Changing a minibinder against a NifU domain protein

A tyrosine on a loop is the landmark of this site on the nitrogen-fixing NifU domain protein. Around it lie a helix with a nonpolar face, a cysteine-bearing loop and an arginine from another helix. All structures and binding outcomes here are predictions from modeling, not measurements.

Target: MIDDLYSAKILTLVANMPRAGRLPAPDASSEKVAKLCGSKITVDVVVEDGKVVDFAQDVSACALGQAAAAILGRNVIGADLSDIELARDSLTAMLKTNGSPPAGRFAELAVLEPVKDYPARHASTLLAFEATVEAVRKATGAAETRTSTAGAA

Starting binder, 65 residues: MSALHRKLLRLARRIPGGQFFDAPDDETGREVRFFGERNPDTGTLAAFFLDEDFEVIRFADYPLN

Predicted starting complex, target first:
């Protein structure tokens, strides 16, 4: 039972956490905490032309949250905000409402489908994507604000 | 409480997420790799002992106190 969640595929993703750490000069950062389990993820992004061009993450989560973060980090370069929002929403639906697995650049998230049976793990599993949505919104909002302000001035 | 159990408890208190460790096996004395984390489904401290391919070869479950 518990062994099914801790597969070699999941643990290999965890062992190979991409983009671990922090960026020296990100456009934006976000820290999210899952209060029930105590997981914490901090995400840094650099965004150009609405796409993520650099990314780092400081991940403290259970194996399943770490696996989700690993899949995110492997596939986030080149993604725009809508790509990441769709992935977060598809992952949420797969875990909570028996939705179809995420498709597209984050399709590896399908490996996490068994987590649907472990509600205590859901918040941790979603945390990396939630942090990244917020960070990219901040980065694109900041860029949009600068452009709009310059035009209005 | 075994030396391994004490090490797991100390690390679990300091690091809120799961992580990989290497430690001497209590039974053989050989260095073994394991993944340890608090298990929110059971309220215990779980240790998953791994081979070179990250397959779980042994599971141990410890009280948190």
């Amino acid at each position: 039972m518990i062994d099914d969640l801790y597969s070699a595929k999941i643990l290999t993703l965890v062992a190979n956490m991409p983009r671990a750490g922090r960026l020296p000069a990100p456009d934006a950062s976000s820290e999210k905490v899952a209060k029930l389990c105590g997981s914490k993820i901090t995400v840094d992004v650099v965004v150009e032309d609405g796409k993520v061009v650099d990314f780092a993450q400081d991940v403290s989560a259970c194996a399943l949250g770490q696996a989700a973060a690993a899949i995110l980090g492997r596939n986030v370069i080149g993604a725009d905000l809508s790509d990441i929002e769709l992935a977060r929403d598809s992952l949420t639906a797969m875990l909570k409402t028996n939705g179809s697995p995420p498709a597209g650049r984050f399709a590896e998230l399908a490996v996490l489908e068994p987590v649907k049976d472990y509600p205590a793990r859901h918040a941790s599993t979603l945390l990396a994507f939630e942090a990244t949505v917020e960070a990219v919104r901040k980065a694109t909002g900041a860029a949009e604000t600068r452009t709009s302000t310059a035009g209005a001035a | 409480m075994s030396a391994l159990h004490r090490k797991l408890l100390r690390l679990a208190r300091r690091i809120p997420g799961g992580q990989f460790f290497d430690a001497p096996d209590d039974e053989t004395g050989r260095e073994v790799r394991f993944f340890g984390e608090r298990n929110p489904d059971t309220g215990t401290l779980a240790a998953f002992f791994l081979d070179e391919d990250f397959e779980v070869i042994r599971f141990a479950d410890y009280p948190l106190n």

In the starting model, binder F20, F35 and F54 cover the target helix that carries L11, V14 and A15. Binder E37 reaches the tyrosine, Y6, and the arginine, R121, while the backbone of binder G18 hydrogen-bonds to target A61 and Q66. Each step changes the current lead, the best design so far, and is compared with it.

Step 1. The changes are F35L/P40D/E55F. Binder F35 rests on target L11, V14 and A63, P40 on target R121, and E55 on target A8. The binder ends up with weaker predicted binding, and the starting design stays the lead. The model cannot place this variant reliably, so there are no new contacts to read. A smaller side chain at 35 may cover the nonpolar patch less well, but the three changes cannot be separated.

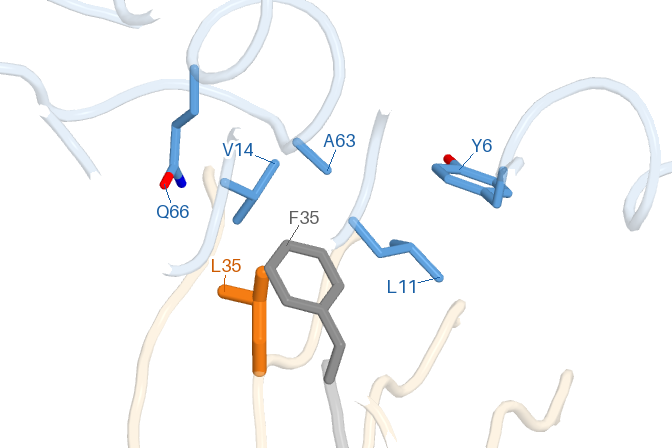
F35L near target L11, V14 and A63, with the old side chain gray, the new one orange and target residues blue. Dashes in these pictures mark polar contacts in a single prediction; a bond that most other predictions lack is treated as absent in the text.

Step 2. Next comes F20M/E37L/E55F. Binder F20 lies against target L11, V14 and A15, and E55 against A8. Binder E37 contacts target Y6 and C62, hydrogen-bonds to Y6 and the A63 backbone, and forms a salt bridge with R121. Predicted affinity falls relative to the current lead, which is kept. Again no trustworthy pose emerges. Leucine cannot make the polar bonds of glutamate, a plausible cost, though the other changes may contribute.

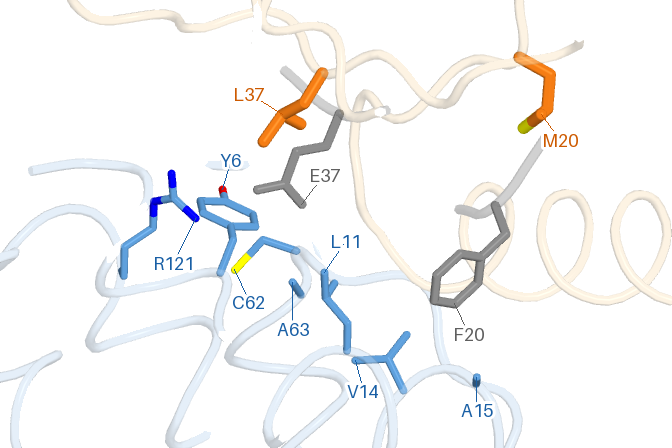
E37L and F20M, laid onto the earlier design's pose, near target Y6, L11, V14, A15 and R121.

Step 3. F54L changes a binder loop residue whose ring lies across target A8, L11 and A15. Computed against the current lead, the outcome is positive for binding, and F54L is carried forward. The leucine sits on target L11 and T12. Elsewhere, the backbone of binder G17 gains a hydrogen bond to target S60, and binder V56 meets target Y6. A compact nonpolar side chain probably fits this helix face better and lets the neighboring parts settle.

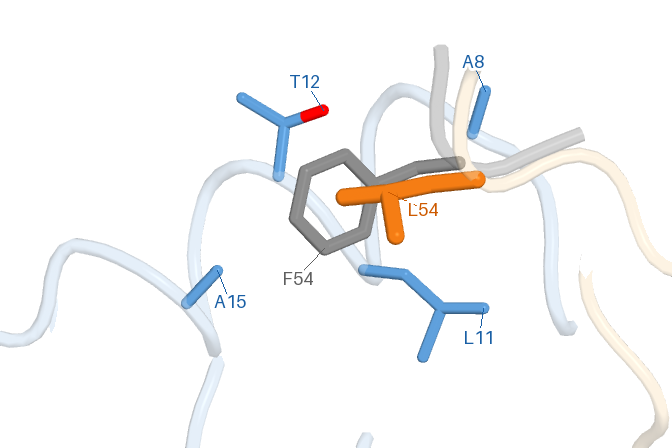
F54L beside target A8, L11, T12 and A15.

Step 4. L54N puts an amide in place of the leucine that touches target L11 and T12. The binder is now predicted to bind less well, so L54 stays. The asparagine contacts target A8 and hydrogen-bonds to T12, but it leaves L11, and the bond from binder G17 to target S60 disappears. The new hydrogen bond apparently does not repay the lost nonpolar contact.

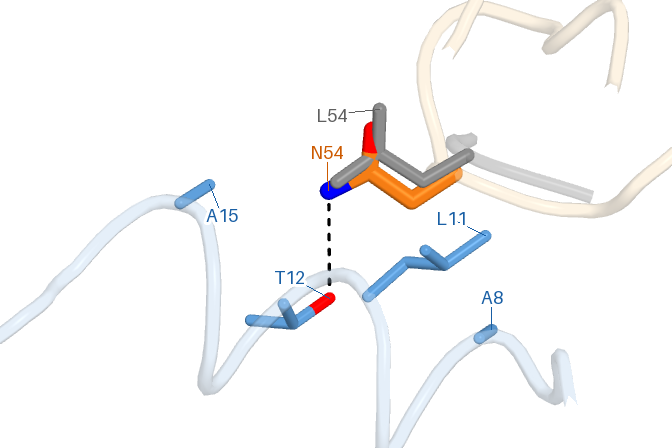
L54N with target A8, L11, T12 and A15.

Step 5. K7R/D25F/L54N combines the same replacement of binder L54, on target L11 and T12, with changes at helix residue K7 and strand residue D25, neither in steady contact with the target. Modeled affinity is lower than that of the current lead, and none of the three is kept. R7 and F25 make no lasting contact either, while N54 again touches target A8 and bonds to T12. Given step 4, the asparagine could account for the decline.

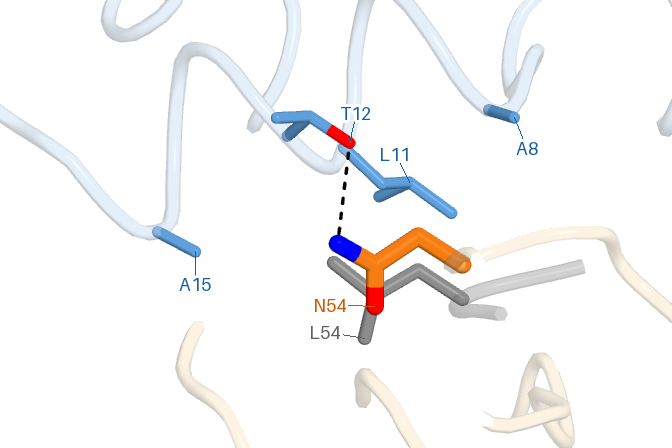
L54N in the triple variant, facing target A8, L11, T12 and A15.

Step 6. F48I alters the binder's third strand, where the phenylalanine reaches target I2, D3 and Y6. The computed outcome is flat for binding, and the lead keeps F48. Isoleucine holds only the Y6 contact. Binder F35 loses touch with target Y6, while binder D41 now leans on target R121. The gains and losses may cancel, and an aromatic ring seems dispensable here.

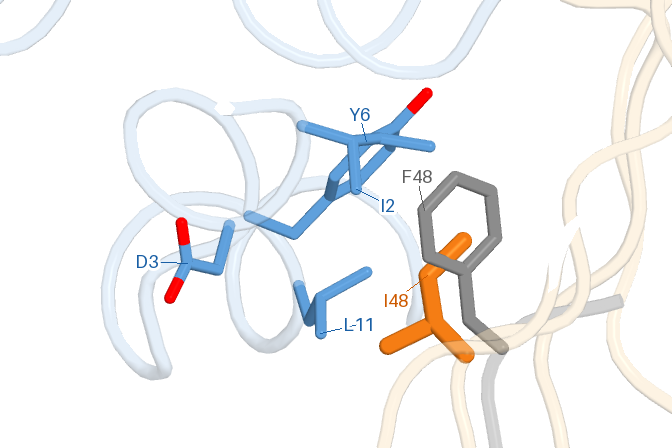
F48I among target I2, D3, Y6 and L11.

Step 7. D53Y changes a binder loop residue that only grazes target A8. The binder is expected to bind about as well as before, and the lead is unchanged. Tyrosine hardly reaches A8 either, so this position is probably too peripheral for charge or size to matter much.

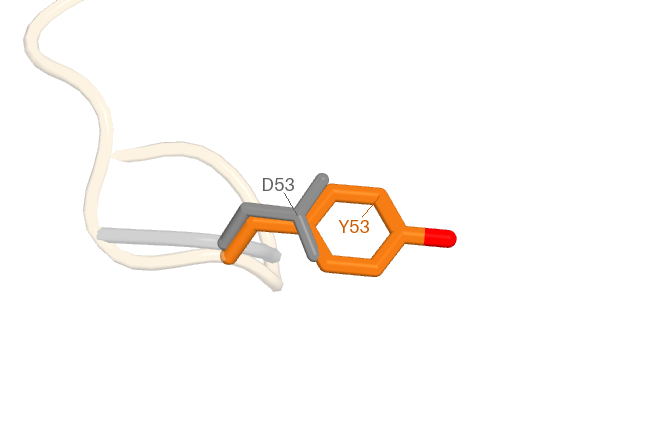
D53Y, with no target residue close enough to be drawn.

Step 8. E37L/P40I/F48K changes binder E37, with its bonds to target Y6, A63 and R121, along with P40, against R121, and F48, against I2, D3 and Y6. Predicted affinity drops far below that of the current lead, which stands. The variant has no dependable placement. Removing a well-bonded carboxylate and putting a charge where a ring lay could both hurt, but neither is tested alone.

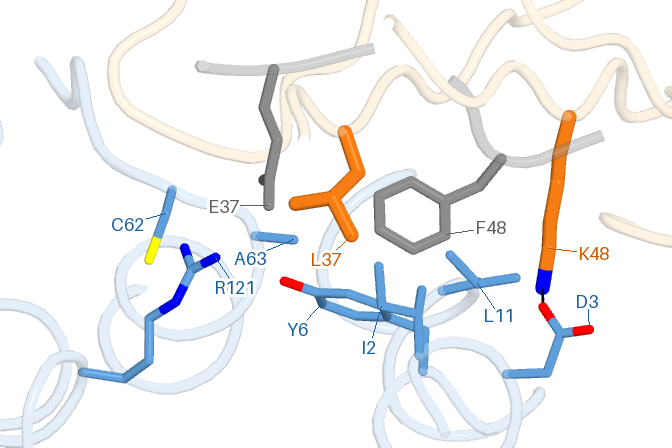
E37L and F48K near target I2, D3, Y6, C62, A63 and R121.

Step 9. L54W offers a large ring in place of the leucine on target L11 and T12. Against the current lead, the computed result is negative for binding, and leucine remains. Tryptophan touches target A8, L11 and A15, as the original phenylalanine did, and the bond from binder G17 to target S60 is lost. With both rings and asparagine ranking below leucine, the position seems to suit a medium-sized nonpolar side chain.

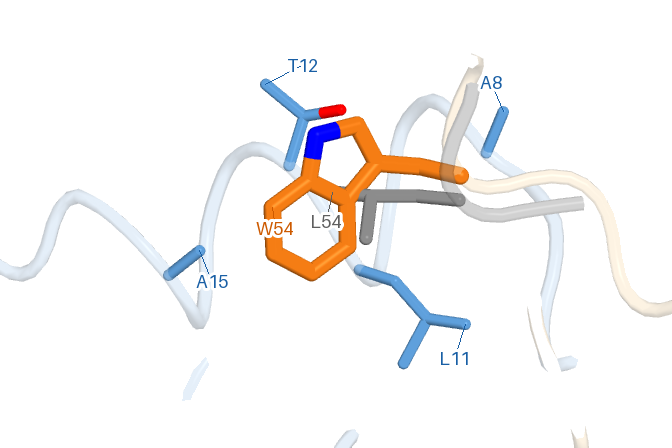
L54W against target A8, L11, T12 and A15.

Step 10. D41E lengthens a binder loop residue that forms a salt bridge with target R121. The binder comes out with stronger predicted binding, and this variant becomes the lead. Glutamate keeps the salt bridge and also lies along the arginine. The extra methylene likely adds surface contact without giving up the charge pair.

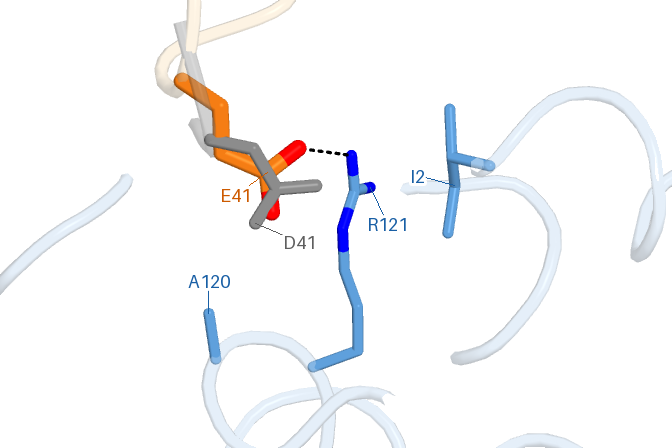
D41E near target I2, A120 and R121.

Step 11. F59V shrinks a residue on the binder's fourth strand that, in the current lead, rests on target D3. Modeled affinity decreases sharply, and the change is dropped. Valine still touches D3, but the binder's pose shifts. The local contact does not explain the loss; valine may be too small to support this edge of the interface.

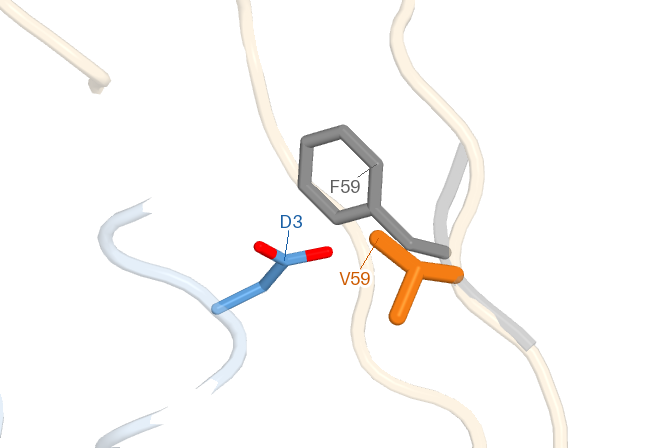
F59V next to target D3.

Step 12. A46I/F48I/F59I places three isoleucines on the binder's third and fourth strands. A46 has no steady target contact, F48 touches target D3 and Y6, and F59 touches D3. The computed outcome favors binding, and all three are carried forward. I46 now reaches target I2 and Y6, I48 keeps Y6 and I59 keeps D3, although binder F35 loses Y6. Isoleucine suits strands, and growth at 46 may complement the smaller side chains at 48 and 59. The credit belongs to the set.

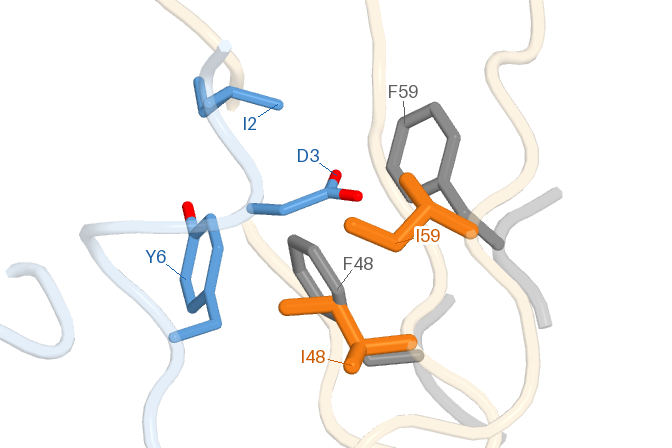
F48I and F59I with target I2, D3 and Y6.

Step 13. The changes are F20V/E41D/I48F. Binder F20 covers target L11, V14 and A15, E41 contacts target Y118 and pairs with R121, and I48 touches target Y6. The binder is predicted to bind far worse, and the lead holds. No reliable pose is found. Valine offers less nonpolar surface, aspartate reverses step 10, and the ring returns among altered neighbors, so several causes are possible.

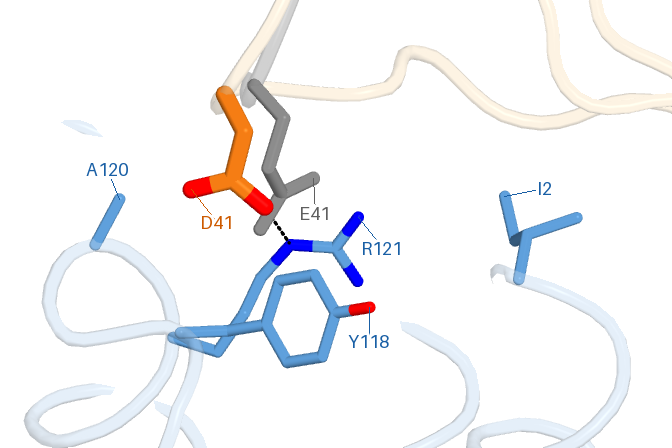
E41D near target I2, Y118, A120 and R121.

Step 14. E37V changes only the binder glutamate that lies against target Y6 and C62 and bonds to Y6, the A63 backbone and R121. Predicted affinity is greatly reduced, so E37 stays. The model no longer settles on a pose. Valine has neither the reach nor the carboxylate to join these target residues, which suggests that E37 is an anchor and fits the results of steps 2 and 8.

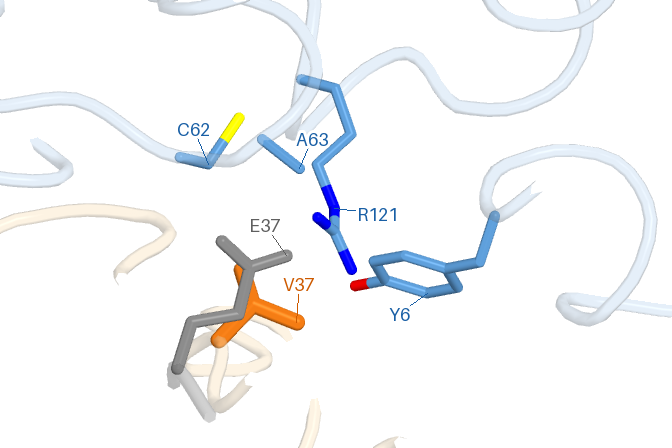
E37V, laid onto the earlier design's pose, with target Y6, C62, A63 and R121.

Step 15. L4A/I15T/E55N changes the binder's periphery. Helix residue L4 has no steady target contact, loop residue I15 brushes target S60, and E55 rests on target A8. The computed comparison is positive for binding, and the trio enters the lead. A4 stays clear of the target, while T15 and N55 only skim S60 and A8. The bond from binder G17 to target S60, which had lapsed, returns, and binder E41 adds contact with target A120. The benefit may be indirect, and no single change can claim it.

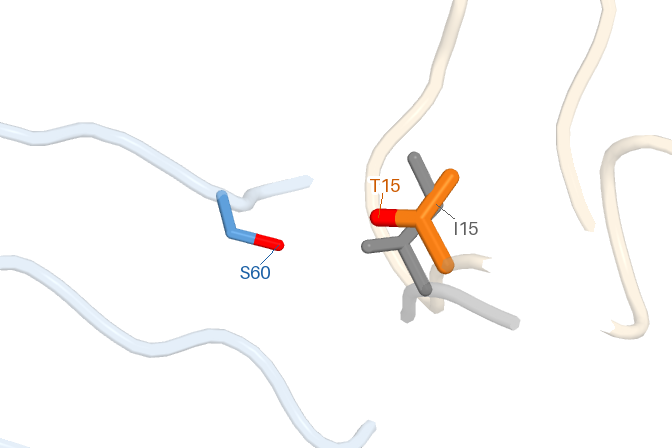
I15T beside target S60.

Step 16. I48F restores the original ring where binder I48 touches target Y6. The binder ends up with much weaker predicted binding, and I48 is retained. The model gives no convincing pose. The two residues were about equivalent in step 6, so context probably matters: with isoleucine at 46 and 59, the ring may no longer fit. This change could also have sufficed for the loss in step 13.

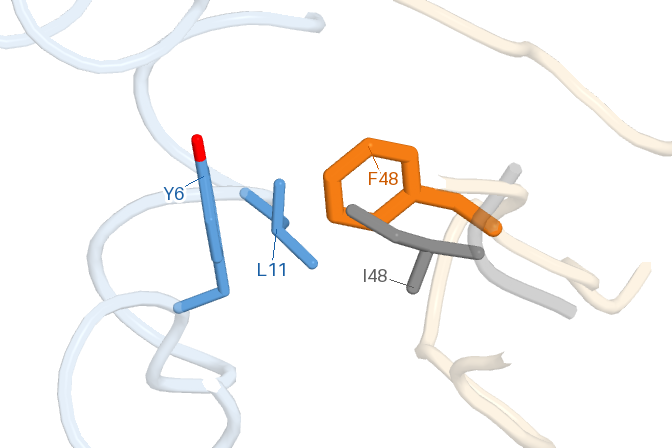
I48F near target Y6 and L11.

Step 17. E37F/P40D/E41W changes the binder residues around target R121. E37 and E41 form salt bridges with it, E37 also bonds to target Y6 and A63, P40 and E41 touch target A120, and E41 reaches Y118. Modeled affinity falls far short of the current lead, which is kept. The variant cannot be placed with confidence. Rings cannot replace the salt bridges, and D40 apparently does not compensate, though the individual costs are unknown.

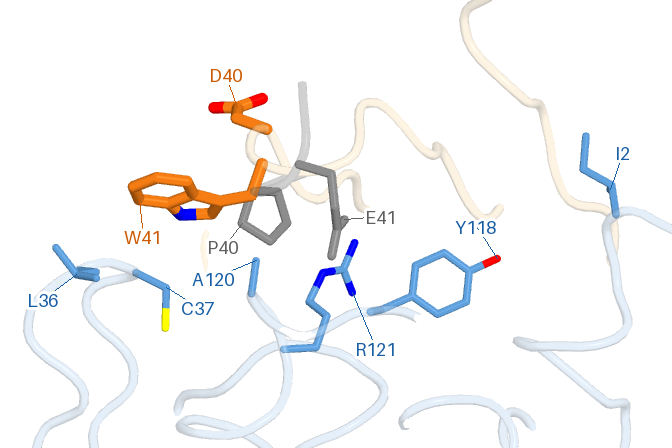
E41W and P40D near target Y118, A120 and R121.

The best design overall is the lead from step 15, carrying L4A/I15T/D41E/A46I/F48I/F54L/E55N/F59I. It is predicted to bind far better than the start, with a confidently modeled interface.

Final binder: MSAAHRKLLRLARRTPGGQFFDAPDDETGREVRFFGERNPETGTLIAIFLDEDLNVIRIADYPLN

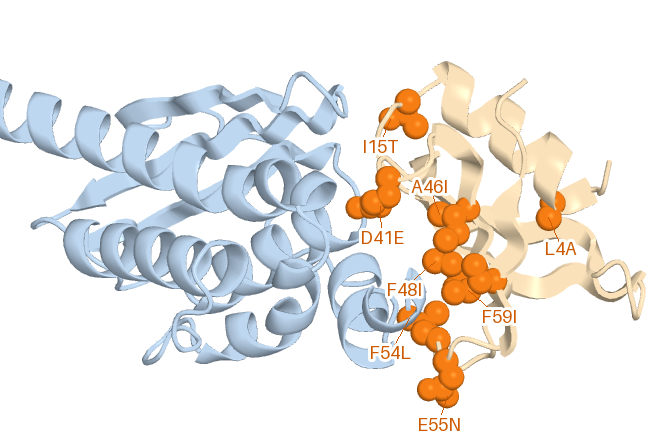
The final complex, with the target pale blue, the binder pale orange and side chains that differ from the start as orange spheres.

For this target, the predictions favor a polar anchor flanked by fitted nonpolar side chains. Binder position 37 wants glutamate to link target Y6, the A63 backbone and R121, and position 41 does better with glutamate than aspartate against that arginine. The backbone of binder G17 and G18 supplies hydrogen bonds to target S60, A61 and Q66.

On the target helix from L11 to A15, the models favor leucine at binder 54. Binder F20 and F35 also cover this face, though neither was changed alone. Near target I2, D3 and Y6, they favor isoleucines at binder 46, 48 and 59 as a group. They argue against nonpolar replacements at 37, large rings or asparagine at 54, valine at 59, and phenylalanine at 48 once its neighbors are isoleucines.